# Reading an antibody interface on a MarR family regulator

The starting design is an antibody Fv modelled against a MarR family winged helix-turn-helix transcriptional regulator from an unclassified Demequina.

Target sequence: MTGTDVPDEIRESLETVDGAVMSLRRFASSARPDQTAGGDRLEMSTVLVVDAVSRHGGRATVGAVATELHVVSTTATRLVDRAETAGMVTREASPDDGRRVEVLLTRRGRELDAQALDFRVERLSTLLADWDPARIARFAADLAQFAEAAEAQQRERGTR

Starting design: VH: EVQLVESGAEVKKPGSSVKVSCKASGGVFSYLQITWVRQAPGQGLEWVGGFLIRYGIRNYAQKFQGRVTITADESTSTAYMELTSLTSEDTAVYYCARQLIHHFGALDPWGQGTLVTVSS VL: DIQLTQSPSSLSASVGDRVTITCQASQDGDGYLNWYQQKPGKAPNLLIYDDSRLRTGVPSRFRGSGSGTDFTFTISSLQPEDIATYYCQQDDNGRLTFGQGTRLEIK

The two are predicted to dock like this:
């Protein structure tokens, strides 16, 4: 547990990154149902389904939703059912494979997605209010690169 | 600020292929959706296809299915559109554009366009 | 497939005139409508997205409105630099569709 292959000069910076990541996890994990977007658990799961479909270009399989939400297929089906009952998504047969069902956003689903995004962006703007635009751009680029590296590492481990 | 710069004009013979490049800067490439739109001389805009890079999802207009391939190289932040079996009807300016994911279909910014001329 | 039909196909107007272009969708696909300006020899440029939102930096004389299948684009006071072709466009579940364009000239 020595980290002897890590140069001393960057070790403190890496420990800072570790601590920041742990703080962000605790922040996300401490959300309560009465403090989530939309005010209850059902609305939150629907926002997450809508976001997942939106990130896939507005149409996604239930399997893609399951992957985005880190849930098993049966759970994703139930969450998509709830989002559909709420009027935020619909199901259609895939044009490429008639046996495959795709989840699409309704107009109400697109409106929910845009509103949720506006709220998240406004919150980020408040958190970074003292930063100039150039600093925000550099942070966004570095954070995205870090996230990509973490995702790539997970894929390597997942294939073993 | 995302910027898109396309490759230079090309002159091609019928039956050949063309591969147009679109280099992105000012954003995070894997988070982009790159869309290709063409415009024949004196004509309107025609969607060719798109590529949602992060998820590897490609979508092509039915007219081009089987003749078009859209790819991306993350190490160079460059998207490519390859069109095969060219005819004179493929003479057009080919634009790449960034499609805004959360604003359904809105294209901003656009590349400067690549003129592809197909003639014998 | 959704077809977008613009009216008129071309028009001439004087500086200072109010210009109106319409875009009609063949069916209501629950899509937002976007508007582009293309000046001769240049790439199209996004003016209005999500039916009525102005892109940052676009002059307020440009306005989009409408819903369902009937959409309207207006220039409140035409300027010389507004000579261009204007296109409407929708995303129909991942397939992009453009109107045929409206060529605007100054008298």
């Amino acid at each position: 547990m020595t980290g002897t292959d890590v140069p001393d000069e960057i070790r403190e910076s890496l420990e800072t990154v570790d601590g920041a990541v742990m703080s962000l996890r605790r922040f996300a994990s401490s959300a309560r149902p009465d403090q989530t977007a939309g005010g209850d658990r059902l609305e939150m799961s629907t926002v997450l389904v809508v976001d997942a479909v939106s990130r896939h270009g507005g149409r996604a399989t239930v399997g893609a939703v399951a992957t985005e939400l880190h849930v098993v297929s049966t759970t994703a089906t139930r969450l998509v059912d709830r989002a559909e009952t709420a009027g935020m998504v619909t199901r259609e047969a895939s044009p490429d494979d008639g046996r495959r069902v795709e989840v699409l956003l309704t107009r109400r689903g697109r409106e929910l997605d845009a509103q949720a995004l506006d709220f998240r962006v406004e919150r980020l703007s408040t958190l970074l209010a003292d930063w100039d635009p150039a600093r925000i751009a550099r942070f966004a680029a570095d954070l995205a690169q870090f996230a990509e590296a973490a995702e790539a590492q997970q894929r390597e481990r997942g294939t073993r | 600020e995302v910027q898109l710069v396309e490759s230079g004009a090309e002159v091609k013979k019928p039956g050949s292929s063309v591969k147009v490049s679109c280099k992105a800067s000012g954003g995070v490439f894997s988070y982009l959706q790159i869309t290709w739109v063409r415009q024949a001389p004196g004509q309107g805009l025609e969607w060719v296809g798109g590529f949602l890079i992060r998820y590897g999802i490609r979508n092509y207009a039915q007219k081009f299915q089987g003749r078009v391939t859209i790819t991306a190289d993350e190490s160079t932040s460059t998207a490519y559109m390859e069109l095969t079996s060219l005819t004179s009807e493929d003479t057009a300016v080919y634009y790449c554009a960034r499609q805004l994911i959360h604003h359904f279909g809105a294209l901003d910014p656009w590349g400067q366009g690549t003129l592809v001329t197909v003639s014998s | 497939d959704i077809q977008l039909t613009q009216s008129p196909s071309s028009l001439s107007a004087s500086v200072g005139d109010r210009v109106t272009i319409t875009c009609q969708a063949s069916q209501d696909g629950d899509g937002y409508l976007n508007w582009y300006q293309q000046k001769p020899g240049k790439a199209p440029n996004l003016l209005i997205y999500d039916d009525s939102r102005l892109r940052t930096g676009v002059p307020s004389r440009f306005r989009g409105s409408g819903s369902g299948t009937d959409f309207t684009f207006t220039i409140s006071s035409l300027q010389p630099e507004d000579i261009a072709t204007y296109y409407c466009q929708q995303d129909d579940n991942g397939r992009l569709t453009f109107g045929q364009g409206t060529r605007l000239e100054i008298k």

All structures here are model-generated, and binding effects are predicted from them rather than measured. Numbering runs sequentially along each chain. Binder residues are labelled heavy or light; the rest are the target's.

The heavy chain's first loop lies against Ala144 and Glu148, its second reaches His56, Glu68 and Glu151, and its third touches Arg110, Asp113 and Leu117. The light chain gathers around Arg107. Each round alters the template, the best design so far.

## Round 1

Q: Heavy Arg54 pairs with Glu151, heavy Tyr55 contacts Arg55, His56 and Glu68, and light Asp51 pairs with Arg107. How does heavy Arg54Leu/Tyr55Asp with light Asp51Met fare?

A: It comes out behind in the prediction, with no reliable pose. Removing two salt-bridging side chains and putting an acid near Glu68 could each contribute.

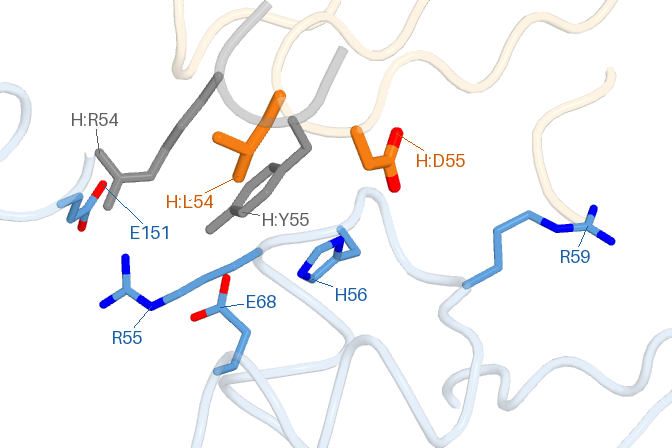
Heavy Arg54Leu/Tyr55Asp near Arg55, His56, Glu68 and Glu151, with old side chains gray, new ones orange and target residues blue. Only one of the repeated predictions is pictured each time, with dashes for its possible hydrogen bonds; the text counts only contacts that most of the models share.

## Round 2

Q: Heavy Tyr55 hydrogen-bonds to Glu68, and heavy Phe104 rests against Leu105 and Arg110. What follows from heavy Tyr55Trp/Phe104Ile?

A: Predicted affinity falls, and the placement is again uncertain. Tryptophan may be too bulky here, but no contacts are available to check.

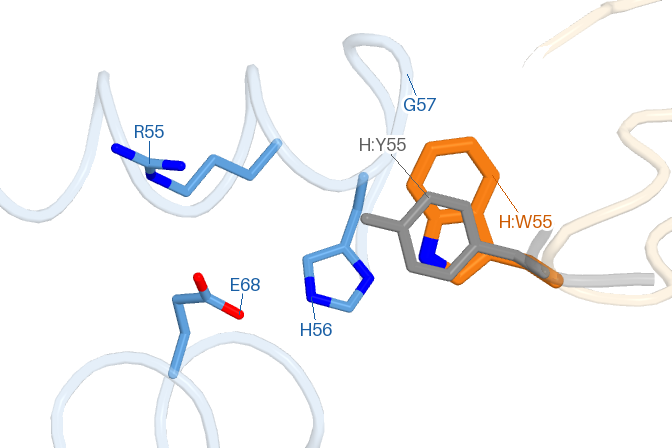
Heavy Tyr55Trp near Arg55, His56 and Glu68.

## Round 3

Q: Heavy Phe104 touches Leu105 and Arg110, light Asn93 touches Leu104, and light Gly29 has no steady partner. What about heavy Phe104Ala with light Gly29Thr/Asn93Tyr?

A: A weaker binder is expected. Without a dependable pose, the cause stays open.

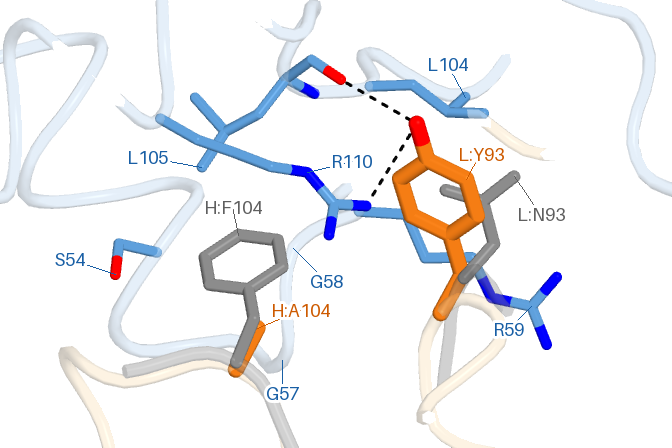
Light Asn93Tyr and heavy Phe104Ala near Leu104, Leu105 and Arg110.

## Round 4

Q: Heavy Leu52 and Tyr55 both lean on His56. What does heavy Leu52Ile/Tyr55Asn do?

A: Predicted affinity rises, and the pair enters the template. Heavy Ile52 keeps the His56 contact, while heavy Asn55 hydrogen-bonds to the backbone of Arg55. A compact polar group may suit this helix end better than a ring.

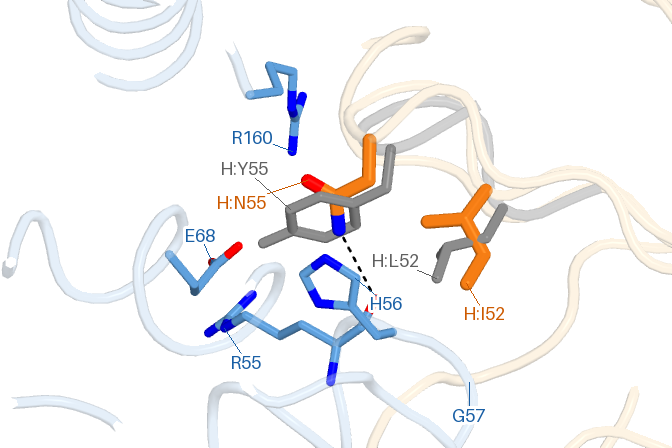
Heavy Leu52Ile/Tyr55Asn beside Arg55, His56 and Glu68.

## Round 5

Q: Heavy Ser30 now only grazes Glu148; light Tyr32 lies on Arg107 and hydrogen-bonds to Glu111. How does heavy Ser30Arg with light Tyr32Phe compare?

A: It comes out ahead in the prediction, and both substitutions stay. Heavy Arg30 forms a salt bridge with Glu148, despite nearby Arg155. Light Phe32 gives up the hydrogen bond but covers Arg107, Arg110 and Glu111. Either the charge pairing or the broader packing could be responsible.

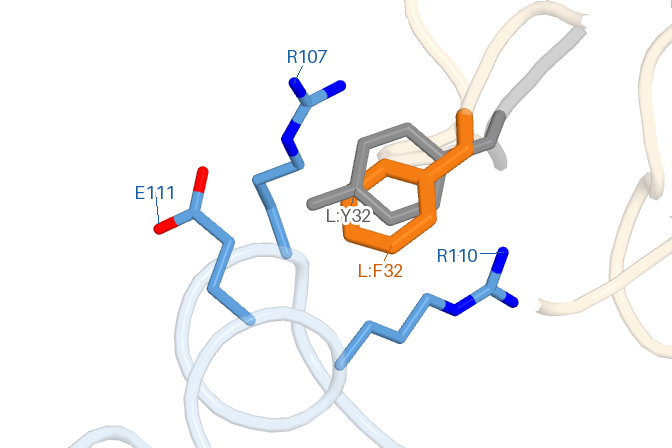
Light Tyr32Phe against Arg107, Arg110 and Glu111.

## Round 6

Q: Heavy Asn55 bonds to the Arg55 backbone, and light Asp51 pairs with Arg107. Where does heavy Asn55Lys with light Asp51Gln land?

A: Behind the template in the prediction. Heavy Lys55 pairs with Glu68, but heavy Arg54 loses its own bridge there, and light Gln51 offers Arg107 only a hydrogen bond. The new bridge apparently fails to repay those losses.

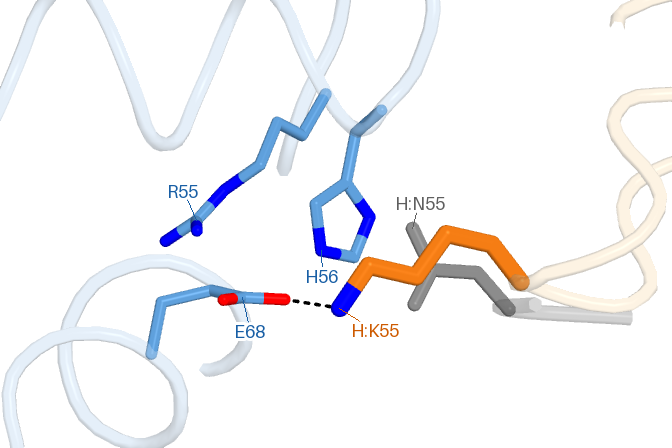
Heavy Asn55Lys near Arg55, His56 and Glu68.

## Round 7

Q: Heavy His102 contacts Asp113 and Leu117, while light Gly31 and Asp51 both engage Arg107. What happens with heavy His102Tyr and light Gly31Ala/Asp51Tyr?

A: The result is expected to bind more weakly. Heavy Tyr102 reaches the target's Asp51 but stops hydrogen-bonding to Asp113. Arg107 loses its salt bridge and its bond to the light 31 backbone, keeping a hydrogen bond to light Tyr51. That looser grip is a plausible cost.

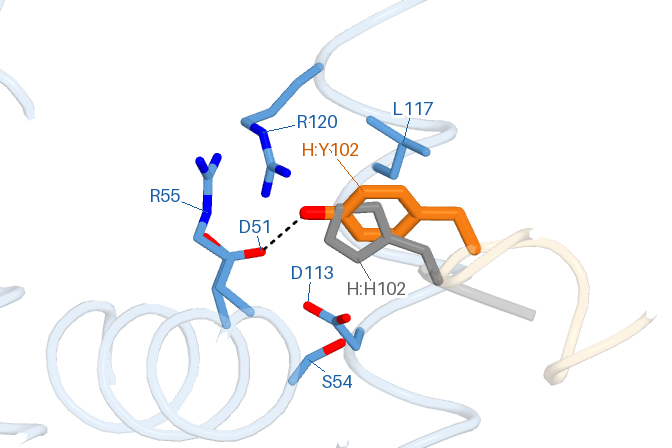
Heavy His102Tyr among the target's Asp51, Asp113 and Leu117.

## Round 8

Q: Heavy Ala106 has no lasting contact, light Asp30 touches Arg107, and light Asn93 meets Leu104 and Arg110. What comes of heavy Ala106Val with light Asp30Glu/Asn93Tyr?

A: A stronger binder is expected, so all three carry forward. Light Tyr93 spreads across Gly58, Arg59, Leu104 and Arg110 and hydrogen-bonds to the Leu105 backbone. Light Glu30 bonds to the Arg107 backbone; heavy Val106 still has no steady partner. The added contacts may explain the gain, though the same tyrosine fell behind with different companions in round 3.

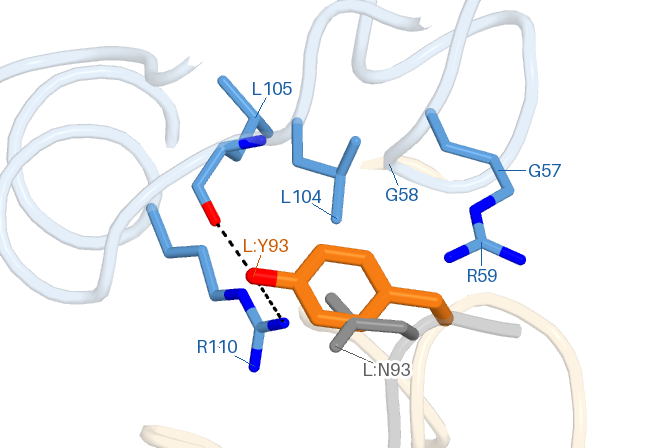
Light Asn93Tyr near Gly58, Arg59, Leu104 and Leu105.

## Round 9

Q: Heavy Ile52 touches His56, and light Tyr93 spans Gly58 to Leu104. How does heavy Ile52Tyr with light Tyr93His do?

A: Predicted affinity drops. Light His93 keeps the Leu105 bond and adds others, but no longer covers Gly58 and Arg59. Heavy Tyr52 leaves His56 for Arg55 and Gly57. Lost packing may outweigh the extra hydrogen bonds.

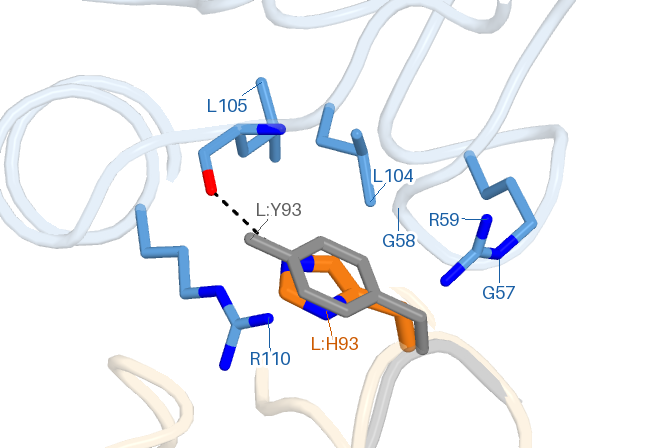
Light Tyr93His near Arg59, Leu104, Leu105 and Arg110.

## Round 10

Q: Heavy Arg30 bridges Glu148 and Glu151, while heavy His103 brushes Ala114. What is the effect of heavy Arg30Gly/His103Trp?

A: The prediction puts it behind. Heavy Trp103 settles against Ala114, but heavy Gly30 forms neither bridge. Those lost bridges, glycine's flexibility or tryptophan's bulk could be involved.

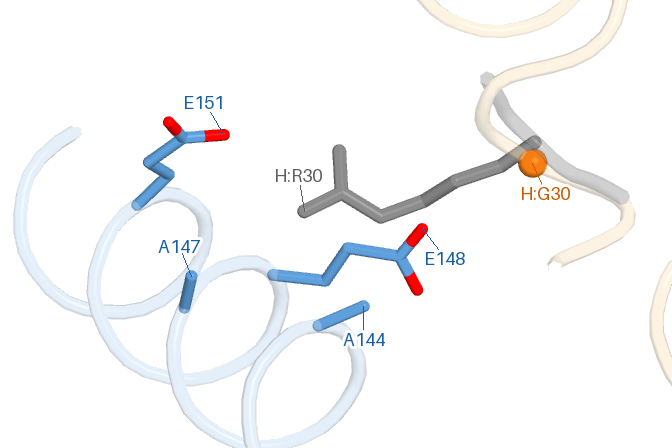
Heavy Arg30Gly beside Glu148 and Glu151.

## Round 11

Q: Heavy Arg30 holds the same two glutamates, and light Gly29 skims Arg110. What about heavy Arg30Asn with light Gly29Gln?

A: Predicted affinity is about level, and the template stands. Both new residues scarcely reach the target. The heavy Arg30 bridges therefore look dispensable, and probably do not explain round 10 alone.

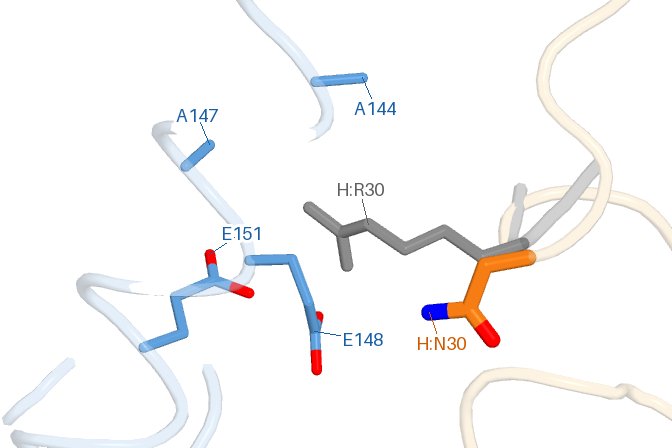
Heavy Arg30Asn beside Glu148 and Glu151.

## Round 12

Q: Heavy Phe104 touches Ser54, Gly57, Gly58, Leu105 and Arg110. Light Gly31 bonds to Arg107 through its backbone, and light Gly94 grazes Gly57. How does heavy Phe104Ala with light Gly31Thr/Gly94Asn fare?

A: It comes out ahead in the prediction and becomes the template. Heavy Ala104 touches only Arg110, light Thr31 keeps the backbone bond, and light Asn94 bonds backbone to backbone with Gly57. Removing the ring may let the light chain approach Gly57, although alanine brought no such gain in round 3's combination.

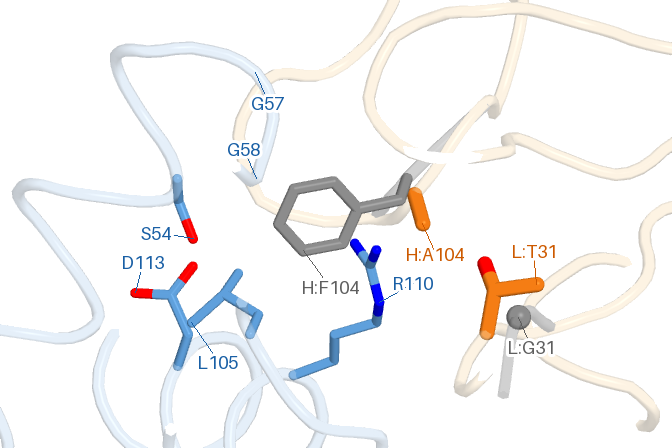
Heavy Phe104Ala and light Gly31Thr, with Gly57, Leu105 and Arg110.

## Round 13

Q: Heavy Arg54 bridges Glu68 and Glu151, light Thr31 bonds to Arg107, and light Asn94 holds Gly57. What does heavy Arg54Val with light Thr31Arg/Asn94Arg bring?

A: A weaker predicted binder. Heavy Val54 loses both bridges, while light Arg31 retains the backbone bond. Light Arg94 leaves Gly57 and pairs with Glu102, close to the like-charged Arg59. The lost anchors and that repulsion probably outweigh the new pairing.

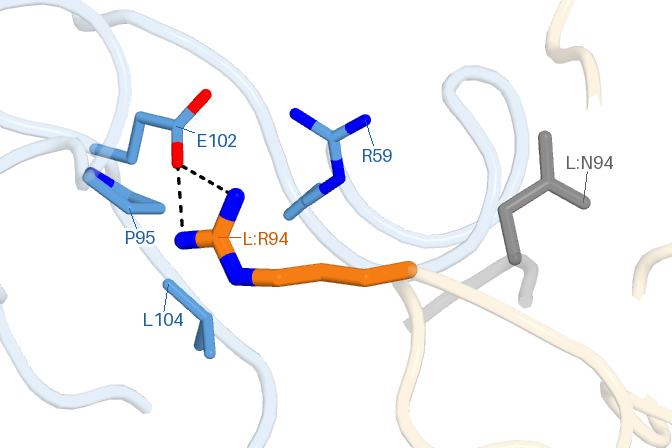
Light Asn94Arg near Arg59, Pro95 and Glu102, with the old binder laid onto the new pose.

## Round 14

Q: Heavy His102 contacts Arg55, Asp113 and Leu117, light Phe32 covers Arg107, Arg110 and Glu111, and light Tyr93 bonds to Leu105. What follows from heavy His102Asn with light Phe32Gln/Tyr93Phe?

A: Predicted affinity falls. Heavy Asn102 keeps Asp113 and Leu117 but misses Arg55, light Gln32 hardly meets its neighbours, and light Phe93 lacks the hydroxyl to bond with Leu105. Any of these losses could matter.

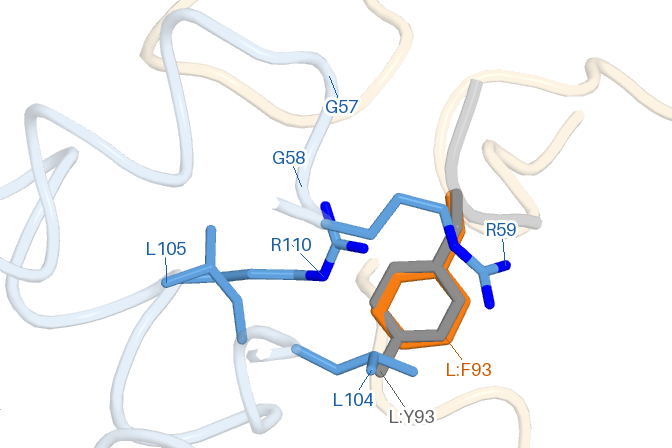
Light Tyr93Phe near Gly58, Arg59, Leu104 and Leu105.

## Round 15

Q: Heavy Asn55 engages Arg55, His56 and Glu68, heavy Ala104 touches Arg110, and light Arg53 pairs with Asp118. How does heavy Asn55Phe/Ala104Tyr with light Arg53Ile compare?

A: It trails in the prediction. Heavy Tyr104 adds hydrogen bonds to Ser54 and Asp113, but heavy Phe55 only packs, light Ile53 drops the bridge, and light Asn94 loses its Gly57 bond. Polar contacts seem to be sacrificed in too many places.

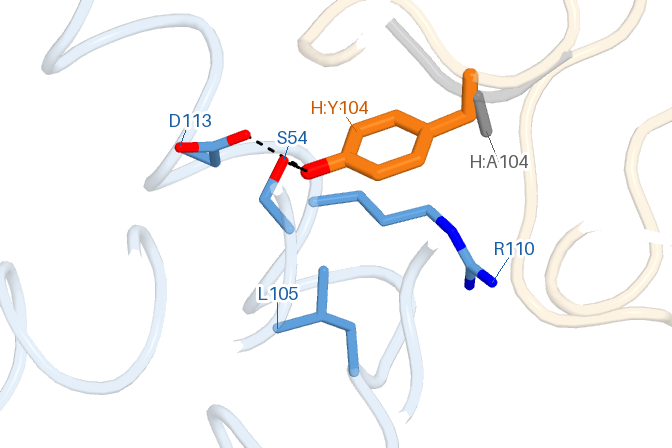
Heavy Ala104Tyr among Ser54, Leu105, Arg110 and Asp113.

## Round 16

Q: Heavy Val28 touches Ala144, heavy Arg30 bridges Glu148 and Glu151, and heavy Ala104 meets Arg110. What does heavy Val28Phe/Arg30His/Ala104Val do?

A: Predicted affinity is essentially unchanged, so the template remains. Heavy Phe28 extends to Gln145 and Glu148, heavy His30 packs without bridging, and heavy Val104 still meets Arg110. Light Asn94 loses Gly57, so gains and losses may cancel.

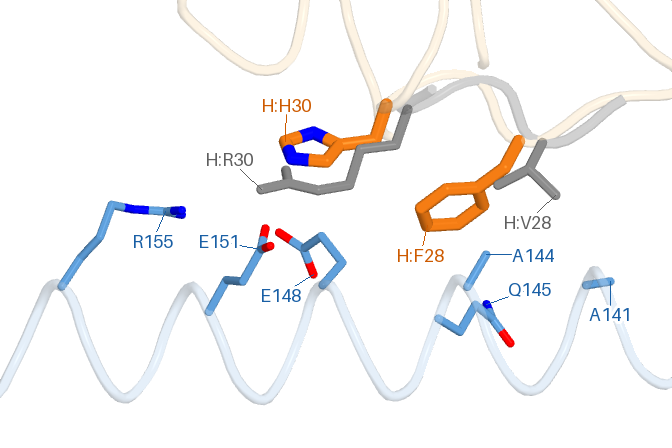
Heavy Val28Phe/Arg30His along Ala144, Gln145 and Glu148.

## Round 17

Q: Heavy His102 hydrogen-bonds to Asp113, and heavy Ala104 rests on Arg110. Where does heavy His102Tyr/Ala104Glu land?

A: Far behind in the prediction. Heavy Glu104 gains a bridge to Arg110, while heavy Tyr102 trades the Asp113 bond for bonds to the target's Asp51 and Arg55. Burying an acid near Asp113 may be costly, but the contacts do not explain so large a drop.

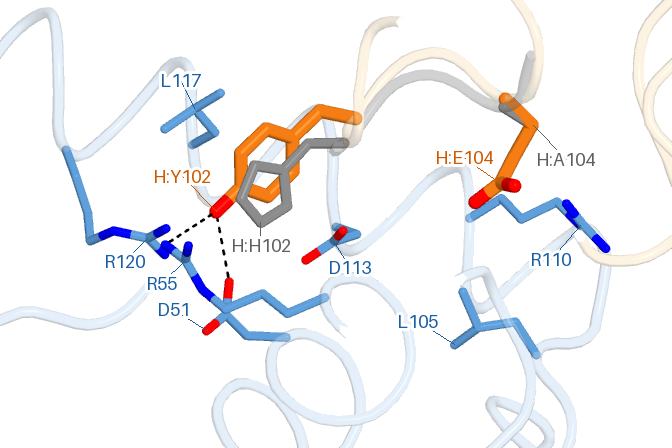
Heavy His102Tyr/Ala104Glu near the target's Asp51, Arg55, Arg110 and Asp113.

## What the predictions favor

The best design is the template from round 12, which is expected to bind far more strongly than the start and has a confidently modelled interface. It carries heavy Ser30Arg/Leu52Ile/Tyr55Asn/Phe104Ala/Ala106Val and light Asp30Glu/Gly31Thr/Tyr32Phe/Asn93Tyr/Gly94Asn.

Final design: VH: EVQLVESGAEVKKPGSSVKVSCKASGGVFRYLQITWVRQAPGQGLEWVGGFIIRNGIRNYAQKFQGRVTITADESTSTAYMELTSLTSEDTAVYYCARQLIHHAGVLDPWGQGTLVTVSS VL: DIQLTQSPSSLSASVGDRVTITCQASQDGETFLNWYQQKPGKAPNLLIYDDSRLRTGVPSRFRGSGSGTDFTFTISSLQPEDIATYYCQQDDYNRLTFGQGTRLEIK

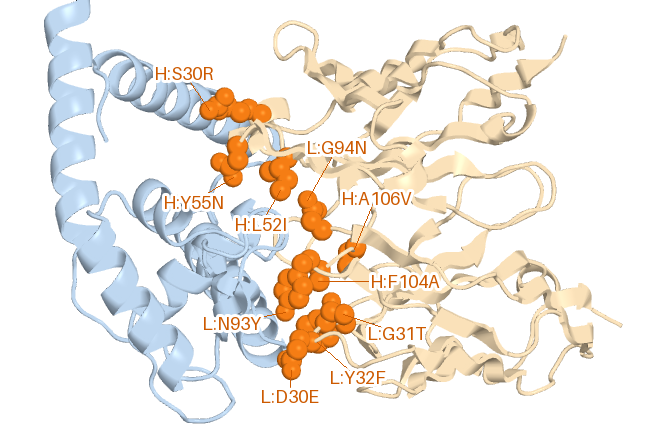
The final complex, with the target pale blue, the binder pale orange and side chains differing from the start as orange spheres.

Substitutions always came in groups, so each preference is an inference. The predictions favor complementary charges at heavy Arg54 for Glu68 and Glu151, light Asp51 for Arg107, and light Arg53 for Asp118. They favor rings at light Phe32, over Arg107 and Arg110, and light Tyr93, whose hydroxyl reaches the Leu105 backbone. Heavy His102 suits Asp113 and Leu117.

Around Arg55 to Gly57, modest side chains do best: aliphatic heavy Ile52 and polar heavy Asn55 and light Asn94. Heavy 104 can be small once light Tyr93 and Asn94 are present, and heavy 30 tolerates several polar residues.

The changes to avoid are removing those three charged anchors, placing large rings or charges at heavy 55, putting arginine beside Arg59, and above all combining tyrosine at heavy 102 with glutamate at heavy 104.